# Exploring a nanobody interface, swap by swap

The target is ribosomal protein S18-alanine N-acetyltransferase from Actinomycetota.

Target sequence: MRKKHLEQVLEIERRAYPNPWSRSVFESELSQGITRSYIVALDGRAVVGYCGALYVIDEAHVTNIAVDPDWQRMHIGTRLLSGMVRRAWTRQIQAVTLEVRVSNFKAQRLYQKFGFQPAGVRKGYYQENNEDALIMWAYDIDSSEYHERVQGIEAQAGIVIESGRRRRHLWG

Starting nanobody, numbered sequentially rather than by an antibody scheme: DVQLQASGGGSVQAGGSLRLSCVASQNIFSTSASGWYRQVPGSQRERVALIYGDNTKYAGSVEGRFTISRDNAKNSIYLQMNNLKPEDSAVYYCRAMLERSYWGQGTQVTVSS

Structure prediction before any mutation:
């Protein structure tokens, strides 16, 4: 993700979240590239999704993951998670965590496919409807078993991993 | 706030055994993944053992020698360390993984040849 993507990212953010991040929050996150990583999913020049993480020692904490509502396909979410995990591997991250709405079964199923497991509940985490968050972790993302899991998911979804640029996605 | 207290470290000769304990101030180990990590001065903290649900995982260097276990009634996890080697000498930290990581203060293990 670069500053040139932010207009499209903000449009998705406003549609995807009831309390969207501002442009200044995203700019602050992008300026902290040592402890932050933000990627976009592209269809040609169009941003169709994005995700980001905070790195803390050996952990990645997912801050955002969103797909354009007009592009709500599992392959975009799968591409974003696969990309985030591959970025985490280059940083020698060993575990990934996120919060997800307890009502968001589709996202939870995607995370479970990527080896995330429930670890607890944060009551009233989502302020607009007082909804609980499910805390999920993938604990062993640097193992050979997890590498094989991700490769299998990518193959099943028809995701092609190439070095360098690809027209459908850009690494942040 | 959750607090973890590690204990059971000490000095032992190579081939010896130690048992580390980690006690939580709250019932955290029944629902969260937890584990043991170790750090030698000047190195990064390395993962030794994890327990989550009915699963256990170990670093290759300790597999077959170390056993992680959990006692939910005592709010505790343990690391049984057998056939200790000089390269096992480190500060050992317990960890619990819930909304964030909680860390114990560490306990020193020293293995002499």

All structures and effects described here are computed, and none has been confirmed by experiment.

## 1. Leu98Met and Ser101Arg

Swapping Leu98Met and Ser101Arg in the nanobody's CDR3 is predicted to weaken binding greatly. Originally, Leu98 hydrogen-bonds through its backbone to target Trp137, and Ser101 hydrogen-bonds to target Glu59. The mutant cannot be placed reliably, leaving the cause unclear. The starting design remains the incumbent, the best so far and the basis for the next mutant.

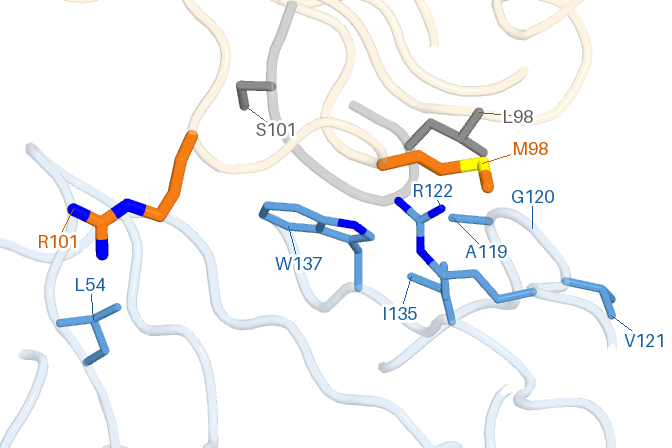
Leu98Met and Ser101Arg near target Ala119, Arg122 and Trp137, with old side chains gray, new ones orange and target residues blue. In every panel, a dashed line is a polar contact in that particular model; the discussion ignores those that don't recur across predictions.

## 2. Leu98His and Glu99Asp

With Leu98His and Glu99Asp in CDR3, predicted binding is much stronger. His98 keeps the backbone bond to target Trp137, rests against Gly120 and hydrogen-bonds to the Ala119 backbone, which leucine's side chain cannot do. Glu99 leaned on target Arg122, whereas Asp99 forms a backbone hydrogen bond with it. Elsewhere, nanobody Leu50 gains target Trp171, while Tyr52 leaves Gln117. The added bonds probably anchor the loop, and both swaps enter the incumbent.

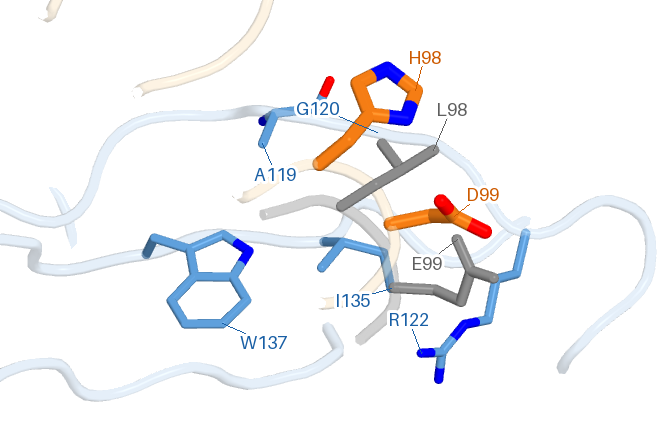
Leu98His and Glu99Asp beside target Ala119, Gly120, Arg122 and Trp137.

## 3. Ala33Arg and Asp99Glu

Combining Ala33Arg in CDR1 with Asp99Glu in CDR3 is expected to reduce affinity. Arg33 retains alanine's contact with target Tyr139 and adds a salt bridge to Asp140, and Glu99 keeps the backbone bond to Arg122. However, nanobody His98 loses its bond to target Ala119, and Tyr52 leaves Tyr139. These losses may outweigh the gains, and the incumbent stays.

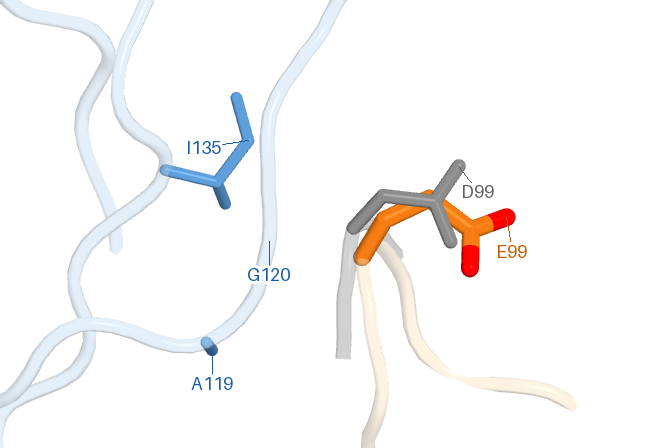
Asp99Glu near target Ala119, Gly120 and Ile135.

## 4. Lys57Asn

Lys57Asn, alone in CDR2, is predicted to weaken binding sharply. The lysine forms salt bridges with target Asp140 and Glu145 and lies against Trp171, while the short, neutral asparagine only grazes Asp140. Nanobody Arg47 and Leu50 lose Trp171 too. This acidic patch appears to need lysine's reach and charge, so Lys57 is kept.

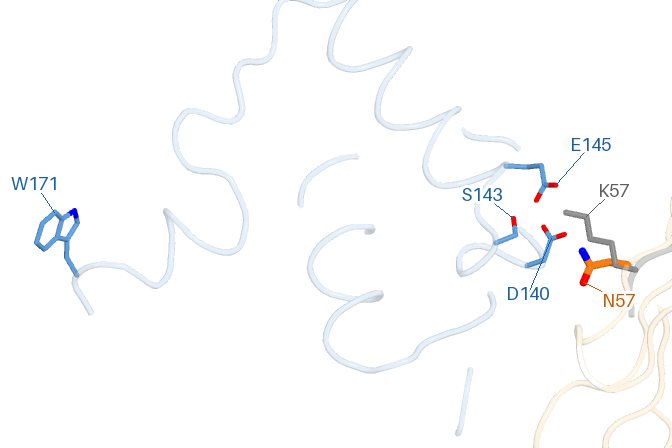
Lys57Asn with target Asp140, Ser143, Glu145 and Trp171.

## 5. Leu50Gly and His98Arg

The mutant carrying Leu50Gly in CDR2 and His98Arg in CDR3 is expected to be a far weaker binder, and is dropped. Glycine removes the side chain that met target Trp171, and arginine replaces the ring beside target Ala119 and Gly120. Either could be costly, but no dependable complex emerges to distinguish them.

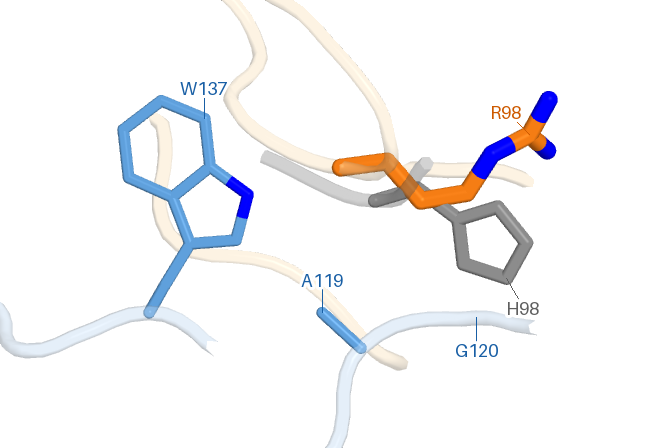
His98Arg near target Ala119, Gly120 and Trp137.

## 6. Thr31Val and Ala33Val

Predicted binding is much weaker after the CDR1 swaps Thr31Val and Ala33Val. In the incumbent, Thr31 brushes target Pro118 and Ala119, and Ala33 sits against Tyr139. The mutant's position on the target is uncertain, so contacts cannot explain the decline. Neither valine is retained.

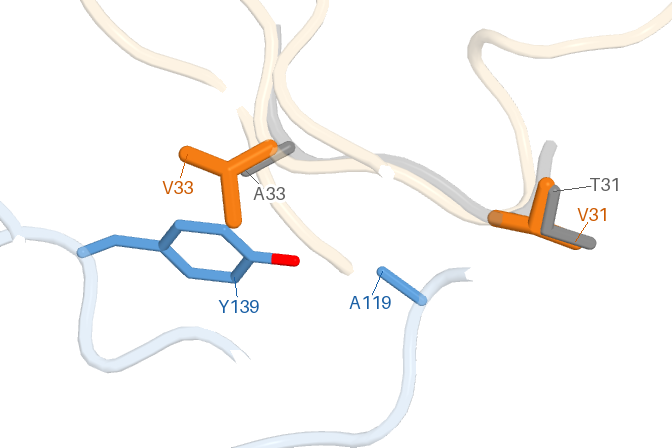
Thr31Val and Ala33Val, overlaid on the earlier design's pose, near target Ala119 and Tyr139.

## 7. Thr31Asp and Ser101Pro

Pairing Thr31Asp in CDR1 with Ser101Pro in CDR3 is expected to reduce affinity severely. Aspartate brings charge to a residue at the fringe of target Pro118 and Ala119. Proline constrains the backbone and lacks the hydroxyl that serine can offer target Glu59. Without a trustworthy structure, both remain possible causes, and the incumbent stands.

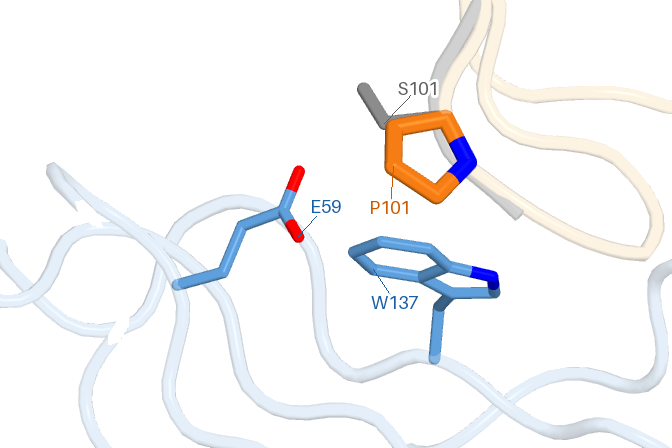
Ser101Pro, overlaid on the earlier design's pose, near target Glu59 and Trp137.

## 8. Tyr58Gln and Arg95Lys

Tyr58Gln in CDR2 with Arg95Lys in CDR3 is predicted to weaken binding. Lys95 preserves the salt bridges to target Asp58 and Glu59 but lacks arginine's packing against Glu59. Gln58 gives up tyrosine's light touch on target Trp171 and Gly172, and nanobody Arg47, Leu50 and Lys57 all lose Trp171. New framework contacts with target Ile57 and Asp58 apparently cannot compensate, so the pair is discarded.

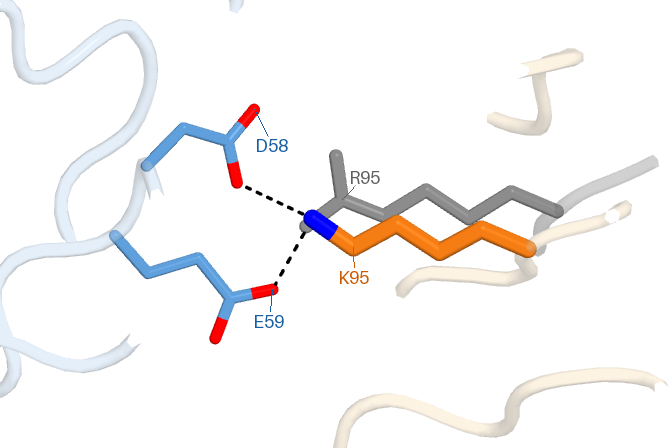
Arg95Lys with target Asp58 and Glu59.

## 9. Ala33Gln and His98Leu

With Ala33Gln in CDR1 and His98Leu in CDR3, the nanobody is expected to be a weaker binder. Gln33 stays against target Tyr139 and adds a backbone hydrogen bond to it. Leu98 keeps the bond to target Trp137 but forfeits histidine's hold on Ala119 and Gly120. That loss is a plausible cause, though the swaps are not separated. The incumbent is unchanged.

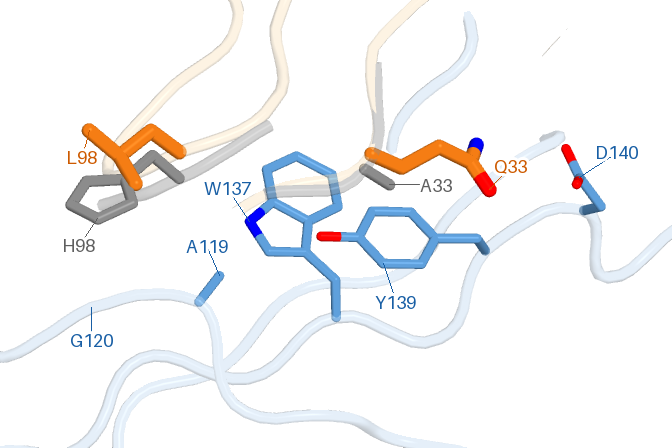
Ala33Gln and His98Leu with target Ala119, Gly120, Trp137 and Tyr139.

## 10. Ala33Ser

The single CDR1 swap Ala33Ser is predicted to weaken binding greatly. Serine adds only a hydroxyl to the methyl group touching target Tyr139, yet the mutant finds no convincing placement. Poorly satisfied polarity beside the ring is one possibility, but no contacts confirm it. Ala33 stays.

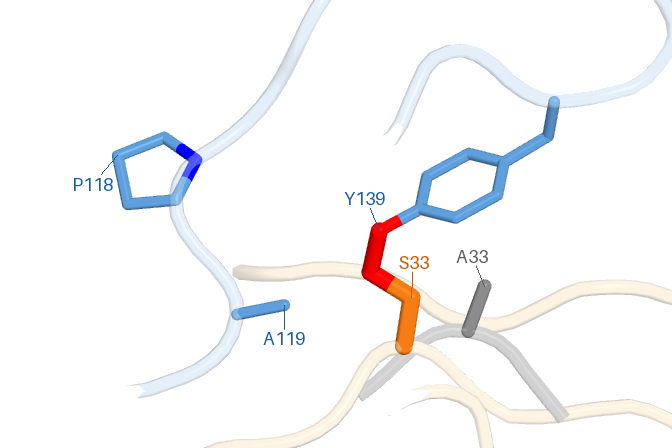
Ala33Ser near target Pro118, Ala119 and Tyr139.

## 11. Thr31Leu and Ala59Trp

For Thr31Leu in CDR1 plus Ala59Trp in CDR2, predicted binding is far weaker. Leu31 skims target Pro118 and Ala119 just as threonine did. Ala59 was at the edge of target Trp171, whereas Trp59 lies against Asp140, and nanobody Arg47, Leu50 and Lys57 lose Trp171. The bulky new ring may displace that target residue. Neither swap is adopted.

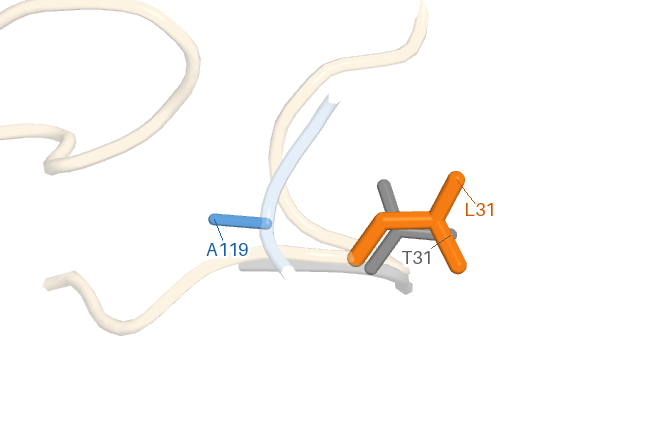
Thr31Leu near target Ala119.

## 12. Tyr52Val and Met97Trp

Tyr52Val in CDR2 and Met97Trp in CDR3 together are expected to reduce affinity. Val52 still meets target Tyr139, and Trp97, like methionine, contacts Trp137 and Tyr139. With the same partners retained, the contacts do not explain the result, although the original shapes may fit these aromatic rings more closely. The incumbent holds.

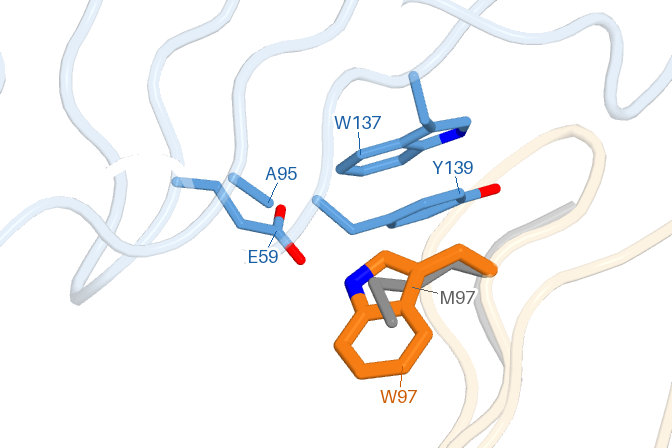
Met97Trp among target Glu59, Ala95, Trp137 and Tyr139.

## 13. Tyr58Asp and Ala59Pro

The neighboring CDR2 swaps Tyr58Asp and Ala59Pro are predicted to weaken binding. Both old residues lightly touch target Trp171, and neither replacement keeps a lasting contact with the target. Again nanobody Arg47, Leu50 and Lys57 lose Trp171, suggesting that this stretch helps hold the ring in place. The mutant is set aside.

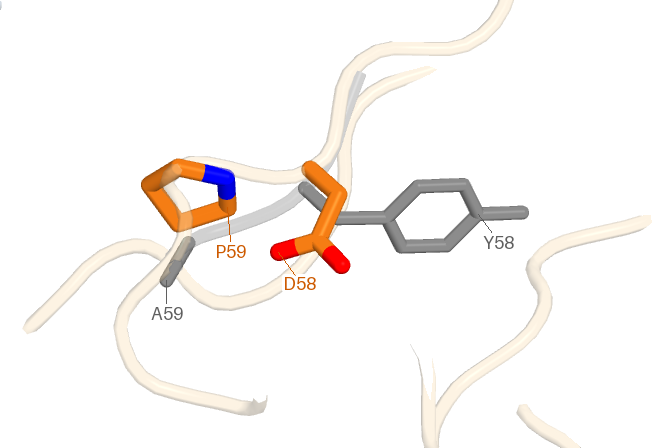
Tyr58Asp and Ala59Pro, with the old nanobody overlaid on the new pose and no target residue close enough to draw.

## 14. Ala33Arg and Gly53Lys

With Ala33Arg in CDR1 and Gly53Lys in CDR2, predicted binding is stronger. Arg33 keeps the contact with target Tyr139 and forms a salt bridge to Asp140, while nanobody Lys57 loses its own bridge to that residue. Lys53, like glycine, makes no persistent target contact here. This exchange of bridges does not clearly explain the gain, and neither swap can take sole credit. Both join the incumbent.

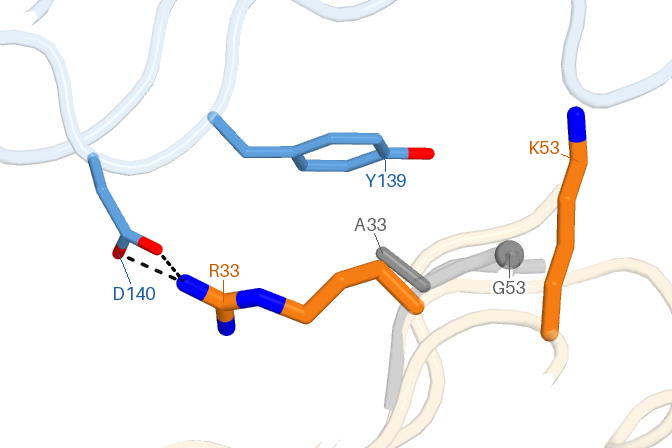
Ala33Arg and Gly53Lys with target Tyr139 and Asp140.

## 15. Asp99Glu

On its own, Asp99Glu in CDR3 is expected to reduce affinity. The longer residue trades the backbone bond with target Arg122 for one with Trp137 and leans on Ile135. Nanobody Arg33 loses its bridge to target Asp140 and, as in mutant 3, His98 loses its bond to Ala119 and Tyr52 leaves Tyr139. Charge is unchanged, so the extra length probably shifts the loop. Asp99 remains.

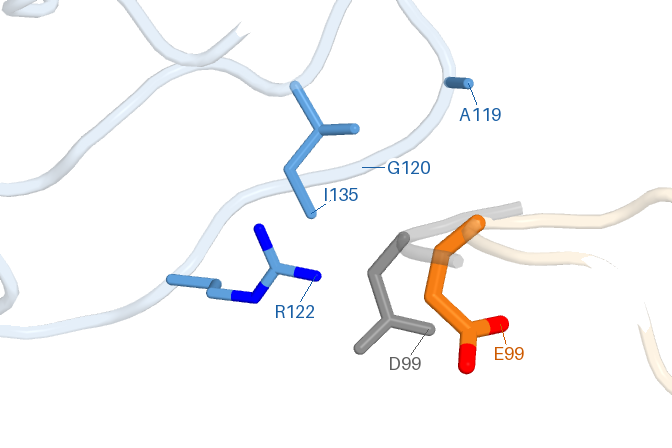
Asp99Glu near target Ala119, Gly120, Arg122 and Ile135.

## 16. Arg33Gly

Arg33Gly in CDR1 is expected to enhance affinity. Glycine surrenders arginine's packing against target Tyr139 and bridge to Asp140, but forms a backbone hydrogen bond with Tyr139. Nanobody Leu50 now reaches Tyr139, and Tyr52 touches and hydrogen-bonds to Asp140, although Arg47 loses its polar links to target Gln94 and Asp140. Removing the side chain may let these CDR2 residues settle closer. Gly33 enters the incumbent.

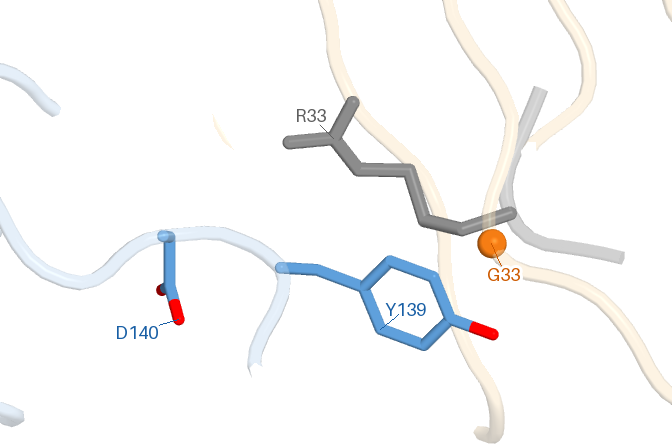
Arg33Gly beside target Tyr139 and Asp140.

## The resulting design

The best design carries Ala33Gly, Gly53Lys, Leu98His and Glu99Asp. It has a confidently modelled interface and is predicted to bind much more strongly than the starting nanobody.

Final sequence: DVQLQASGGGSVQAGGSLRLSCVASQNIFSTSGSGWYRQVPGSQRERVALIYKDNTKYAGSVEGRFTISRDNAKNSIYLQMNNLKPEDSAVYYCRAMHDRSYWGQGTQVTVSS

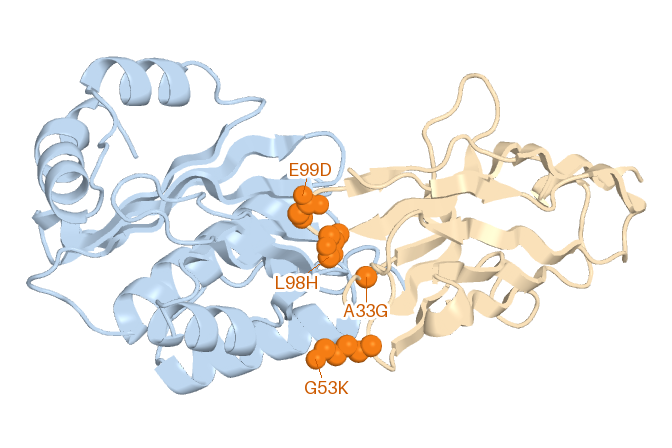
The whole final complex, with the target pale blue, the nanobody pale orange and side chains that differ from the start as orange spheres.

## What this target wants from a binder

Along the target's strands, the predictions favor a CDR3 secured by hydrogen bonds: His98 to the Ala119 backbone and to Trp137, and the short Asp99 to Arg122. Nanobody Met97 covers target Trp137 and Tyr139, while Arg95 and Ser101 provide a positive charge and a hydroxyl for the acidic Asp58 and Glu59 patch.

Around target Tyr139 and Asp140, they favor Gly33, with hydrophobic Leu50 and aromatic Tyr52 alongside. Size alone does not explain position 33, since serine fares badly while arginine is tolerated in combination with Lys53, which finally rests against target Gln117.

Long, positive side chains suit the neighboring acidic residues. In the final model, nanobody Lys57 bridges target Asp140 and Glu145, and framework Arg47 bridges Asp142. Both join Leu50 against target Trp171, and every mutant modelled as losing these ring contacts has weaker predicted binding.

The predictions most directly argue against Asn57, Ser33 and Glu99, each tested alone. Paired swaps also caution against disturbing nanobody positions 58 and 59 or replacing His98.